The starting design was a 77-residue helical minibinder set against a serine/threonine protein kinase, possibly just one domain of it.

Target sequence: MTPGDLRSDADVPAQFRGYIEAAARRCTEPEITPALLAAMLKVESNFDPNLRSPQTDEYGIARWTPAVFNAWAVDGDGDGIKDYMSPGDAITTMGVYTCWQAQRFKQNGLHSNFPALIAAGYRTSDKAVLQAAGPPPGTEQHVAEVLRYLKEYGVS

Starting design: SEEDEEYLRGLSAEELQAVARQVLALGSPEPGSPAYREQERLVRILLIALGVFSGRYLAPLMRDPSALVRFAEFVLQ

All structures and binding effects described here were inferred by computation, and none was observed experimentally.

In the binder's third helix, the backbones of A49 and L50 hydrogen-bonded to target K127 and S125. In the following loop, V52 lay against target T124, and S54 hydrogen-bonded to target E58. The fourth helix paired R56 with target E58 and laid Y57 across target T124 and the loop from P136 to T139. The fifth helix added R70, paired with target E140, and F74.

## Variant 1: position 74

The edit was F to M at position 74, where the ring had rested on target Q131, A132 and P137. The variant ranked far better and became the working design. M74 stayed against target Q131 and A132 and added a backbone hydrogen bond to Q131, whose own backbone bonded to binder Q77. A flexible side chain may have let the helix settle more comfortably.

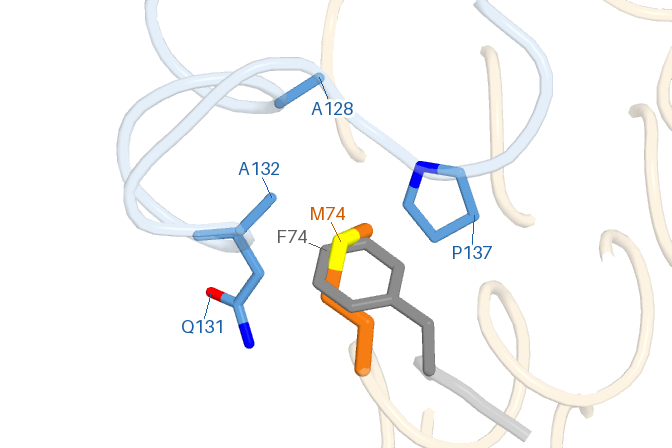
F to M at position 74 near target A128, Q131, A132 and P137, with the old side chain gray, the new one orange and target residues blue. Throughout, dashed lines are the polar contacts of just the one model drawn; the discussion ignores those that don't recur across predictions.

## Variant 2: position 55

G to A at position 55 replaced a fourth-helix glycine that shared a backbone-to-backbone hydrogen bond with target T56. The ranking was essentially unchanged, and glycine stayed. Alanine leaned on T56 without that bond, perhaps a roughly even trade.

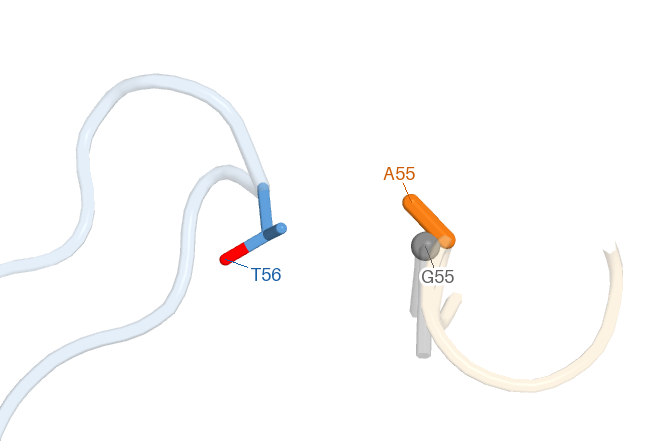
G to A at position 55 beside target T56.

## Variant 3: position 55

G to L at position 55 put a larger side chain at the same backbone contact with target T56. It ranked far worse and was dropped. The binder could not be placed reliably, so crowding was only a possible explanation.

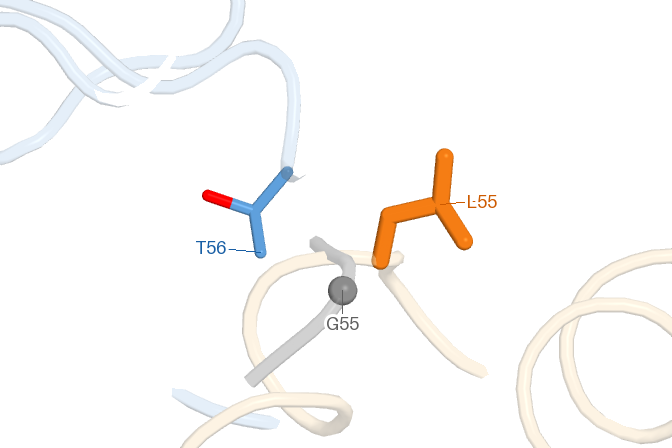
G to L at position 55 beside target T56.

## Variant 4: position 74

M to T at position 74 altered the residue lying on target Q131 and A132. Predicted binding was far weaker, and methionine remained. No dependable arrangement emerged, but threonine's short, branched side chain may have lacked reach and suited the helix poorly.

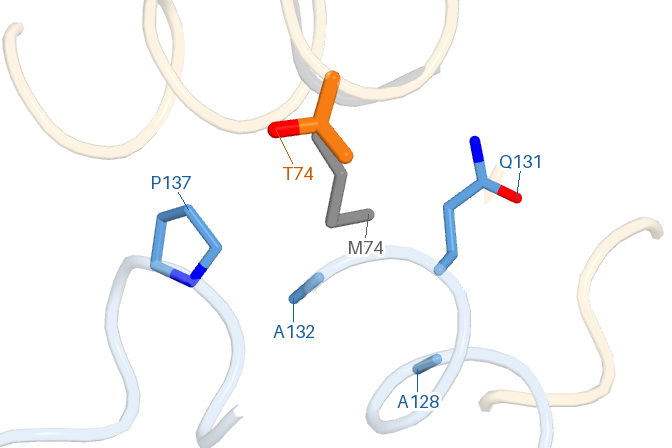
M to T at position 74, overlaid on the earlier design's pose, near target A128, Q131, A132 and P137.

## Variant 5: position 50

L to K at position 50 changed a residue whose backbone bonded to target S125. The variant ranked worse and was set aside. Lysine kept that bond and added one to target Q131, while binder Q77 lost its bond to Q131. The new contact may have come at the expense of a more useful one.

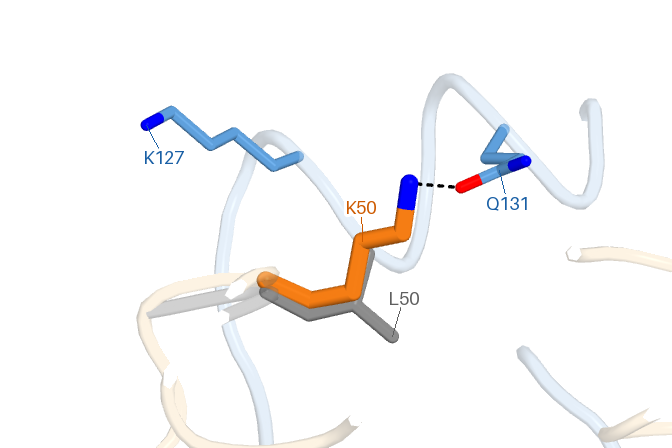
L to K at position 50 near target K127 and Q131.

## Variant 6: position 52

V to Q at position 52 replaced the loop residue resting on target T124. The variant was predicted to bind far more weakly, so valine stayed. Its placement was too uncertain to interpret, though a longer, polar side chain plausibly fitted this small contact badly.

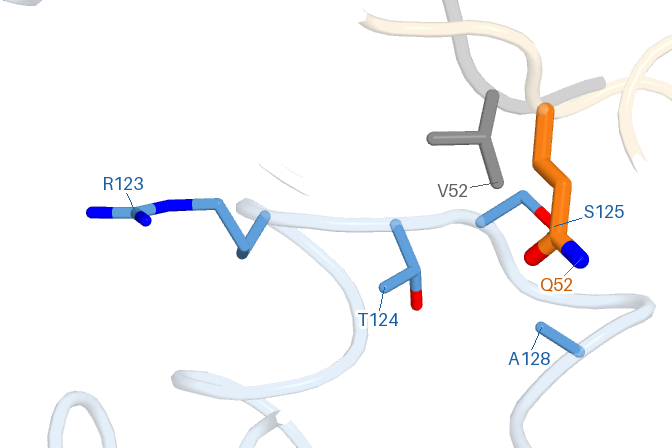
V to Q at position 52 near target R123, T124, S125 and A128.

## Variant 7: position 53

F to H at position 53 exchanged a loop ring that only grazed target T56, T65 and V68. This ranked far better and was carried forward. Histidine settled against V68, although binder S54 and Y57 lost their packing with target E58 and P137, respectively. A smaller, more polar ring may have suited this threonine-lined surface.

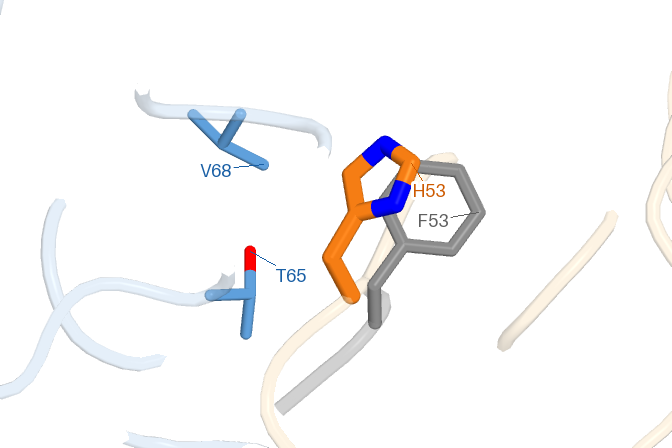
F to H at position 53 near target T65 and V68.

## Variant 8: position 70

R to L at position 70 replaced an arginine that touched target P137 and formed a salt bridge with target E140. The result ranked worse and was not kept. Leucine preserved only the P137 contact, suggesting that the charge pair mattered.

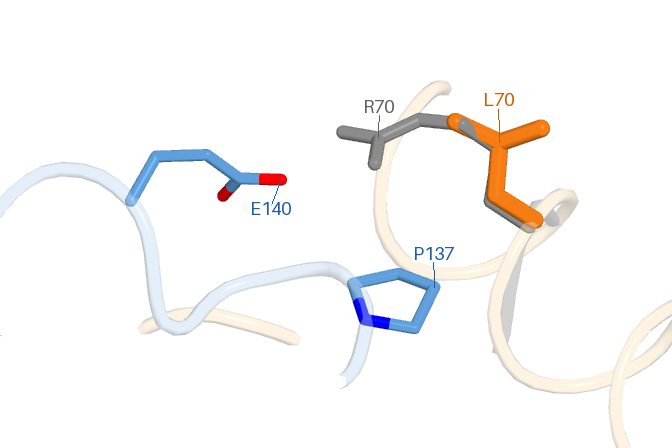
R to L at position 70 near target P137 and E140.

## Variant 9: positions 53 and 70

H to V at position 53 came with R to M at position 70. Histidine had touched target V68, and arginine target P137 and E140. Predicted binding was far weaker, and neither edit stayed. Valine shifted to target T65, while methionine and binder F71 lay on P137. The missing salt bridge probably contributed, but the two edits' effects could not be separated.

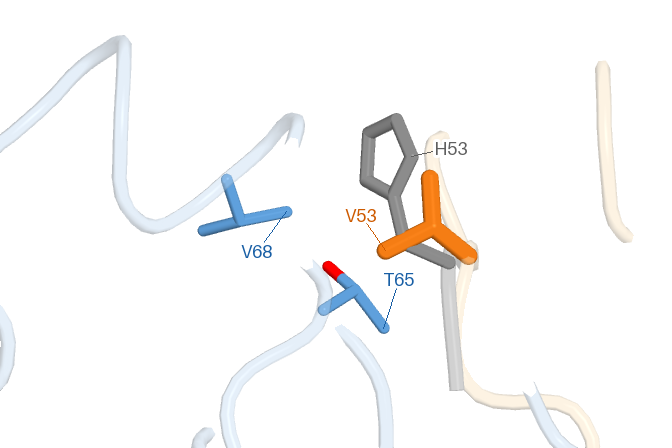
H to V at position 53 near target T65 and V68.

## Variant 10: positions 67 and 70

A to L at position 67 accompanied R to K at position 70, both in the fifth helix. Alanine had skimmed target P137 and G138, while arginine met P137 and E140. The pair ranked far worse and was discarded. Leucine reached G138, and lysine kept P137 but made no salt bridge despite its charge. Either lysine's shorter reach or leucine's bulk could have been responsible.

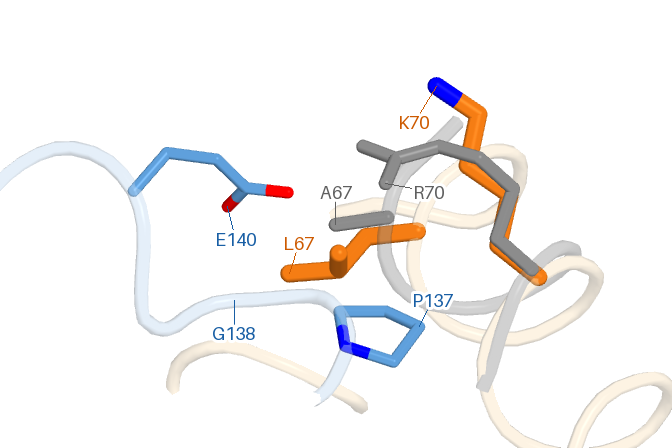
A to L at position 67 and R to K at position 70 near target P137, G138 and E140.

## Variant 11: position 57

Y to G at position 57 removed a side chain that covered target T124, G138 and T139 and hydrogen-bonded to the backbone of target P137. The variant ranked far worse, so tyrosine remained. Glycine merely brushed target R123, and binder R56 shifted toward target Y122. The edit likely emptied a central contact and may also have loosened the helix.

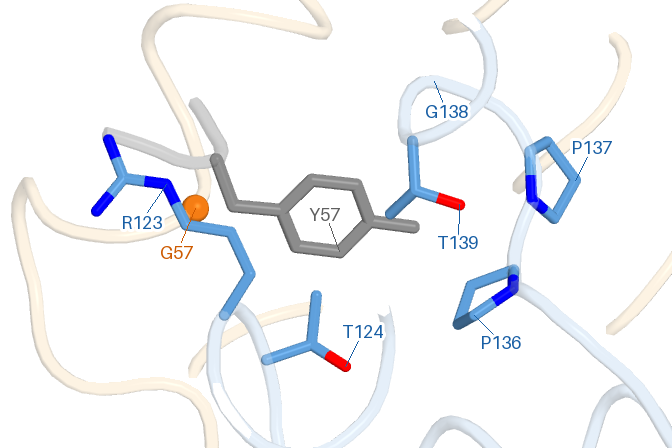
Y to G at position 57 near target R123, T124 and P136 to T139.

## Variant 12: position 61

L to Y at position 61 enlarged a fourth-helix residue at the fringe of target P137 and G138. Computed binding was far weaker, and leucine was retained. With no trustworthy placement of the binder, contacts could not explain the loss.

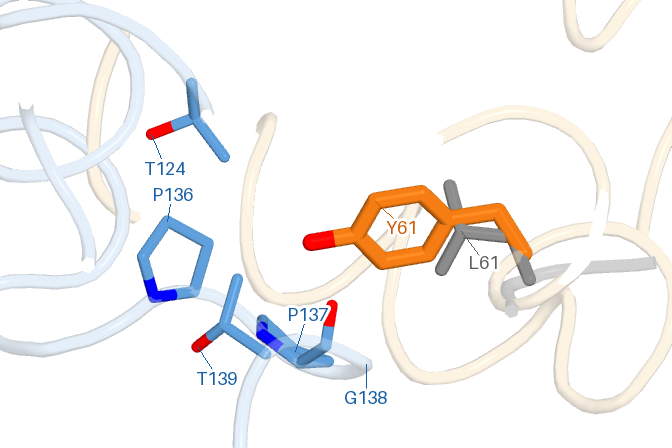
L to Y at position 61, overlaid on the earlier design's pose, near target T124 and P136 to T139.

## Variant 13: position 57

Y to L at position 57 replaced the tyrosine spanning target T124, G138 and T139 and bonded to P137. It ranked worse and was dropped, though it cost less than glycine had. Leucine kept the packing without the hydrogen bond, while binder H53 left target V68 and binder R56 lost a salt bridge to target E44. Nonpolar bulk apparently did only part of tyrosine's job.

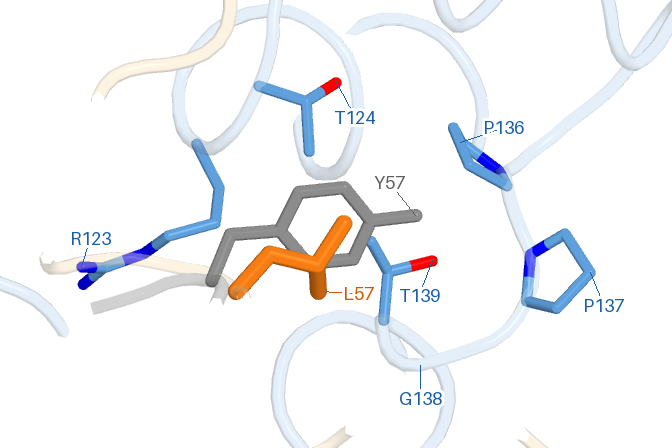
Y to L at position 57 near target R123, T124 and P136 to T139.

## Variant 14: position 55

G to L at position 55 recurred, now in a working design with H53, where glycine only lightly touched target T56 and E58. The variant ranked worse and was not adopted. Leucine found no consistent partner on the target, so it probably added nonpolar bulk with nothing in return.

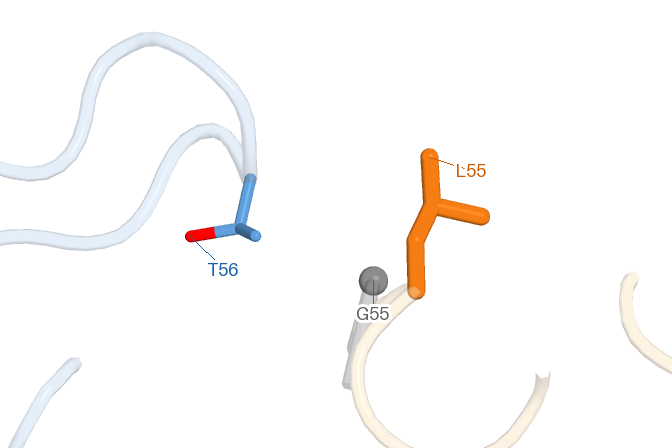
G to L at position 55 beside target T56.

## Variant 15: positions 53 and 74

H to I at position 53, against target V68, was combined with M to E at position 74, against target Q131 and A132. The variant was predicted to bind far more weakly, leaving the working design unchanged. Isoleucine still met V68, while glutamate touched target A132 and P137 but lost Q131. Charge on this largely nonpolar patch may have been costly, although neither edit was tested alone.

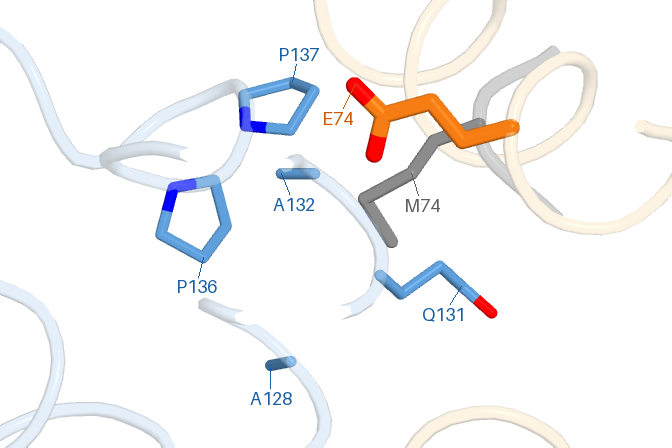
M to E at position 74 near target A128, Q131, A132, P136 and P137.

## Variant 16: positions 53 and 57

H to Y at position 53 came with Y to F at position 57. The old residues had contacted target V68 and target T124 and P137 to T139, respectively. The combination ranked far worse and was rejected. The new tyrosine hardly reached V68, and phenylalanine kept the packing but lacked the hydroxyl that bonded to P137. Both losses may have counted.

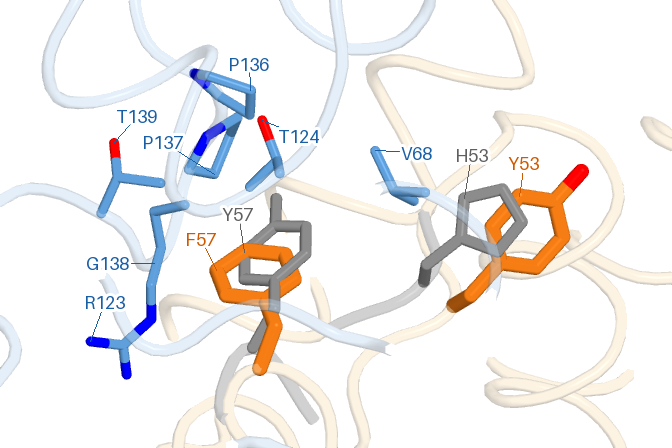
H to Y at position 53 and Y to F at position 57 near target V68, R123, T124 and P136 to T139.

## Variant 17: positions 55 and 60

G to K at position 55 and P to D at position 60 changed two fourth-helix residues. Glycine had grazed target T56 and E58, and proline target G138. The variant was predicted to bind more tightly, and both edits entered the working design. Lysine lay against T56 and aspartate formed a salt bridge with target R123. Binder L50 also gained contact with target K127, while binder S54 lost its bond to E58. The new charge pair was a plausible contributor, but neither edit could be credited alone.

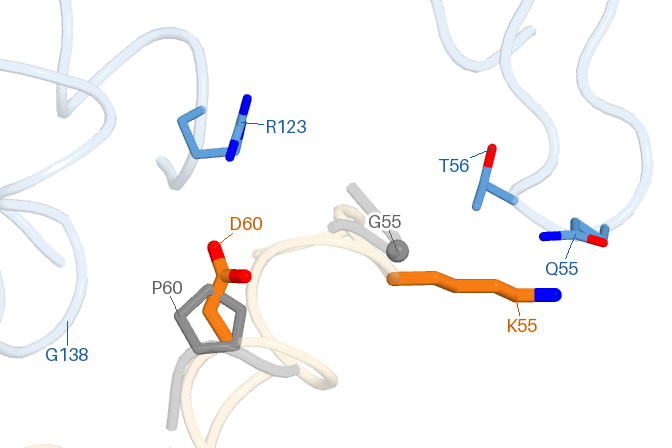
G to K at position 55 and P to D at position 60 near target Q55, T56, R123 and G138.

## Variant 18: positions 2 and 56

E to D at position 2 accompanied R to D at position 56. The first-helix glutamate had no lasting target contact, whereas arginine bridged target E44 and E58, close to the positive target R63 and R123. The variant ranked worse, and neither edit was kept. Binder D2 remained unengaged, while D56 paired with R63 but sat near the negative E58. Giving up both acidic partners probably outweighed the new pairing.

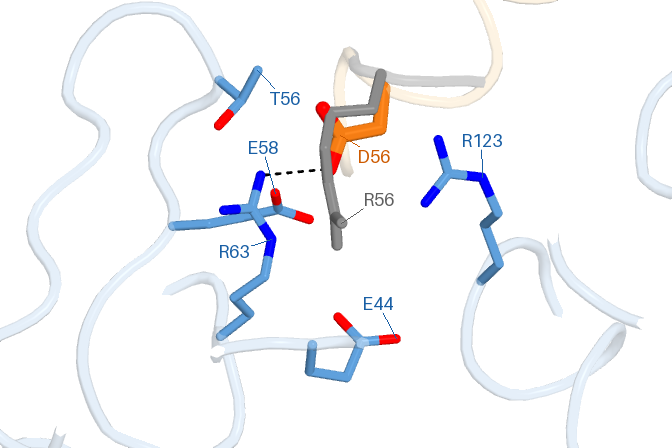
R to D at position 56 near target E44, T56, E58, R63 and R123.

## What the predictions favored

Variant 17 was the best overall and ranked far better than the start, carrying H53, K55, D60 and M74.

Final design: SEEDEEYLRGLSAEELQAVARQVLALGSPEPGSPAYREQERLVRILLIALGVHSKRYLADLMRDPSALVRFAEMVLQ

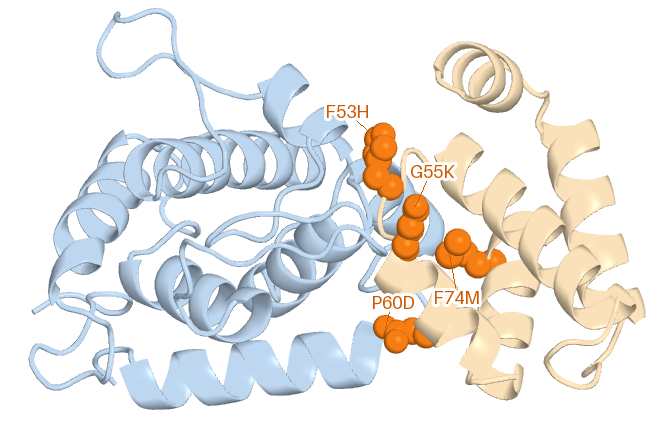
The whole final complex, with the target pale blue, the binder pale orange and side chains that differ from the start as orange spheres.

The predictions favored a binder with tyrosine at position 57, both covering the target surface at T124, G138 and T139 and bonding to the P137 backbone. Around it, they preferred compact valine at 52 against target T124, a small polar ring at 53 against target T65 and V68, and flexible methionine at 74 against target Q131 and A132. The favored charges were arginine at 56 for target E44 and E58, arginine at 70 for target E140, and aspartate at 60 for target R123, the last supported only together with lysine at 55.

The predictions argued against lysine at binder position 50, glutamine at 52, leucine at 55, tyrosine at 61 and threonine at 74. Every variant that replaced binder R56, Y57 or R70 also ranked lower, even when much of the local packing survived.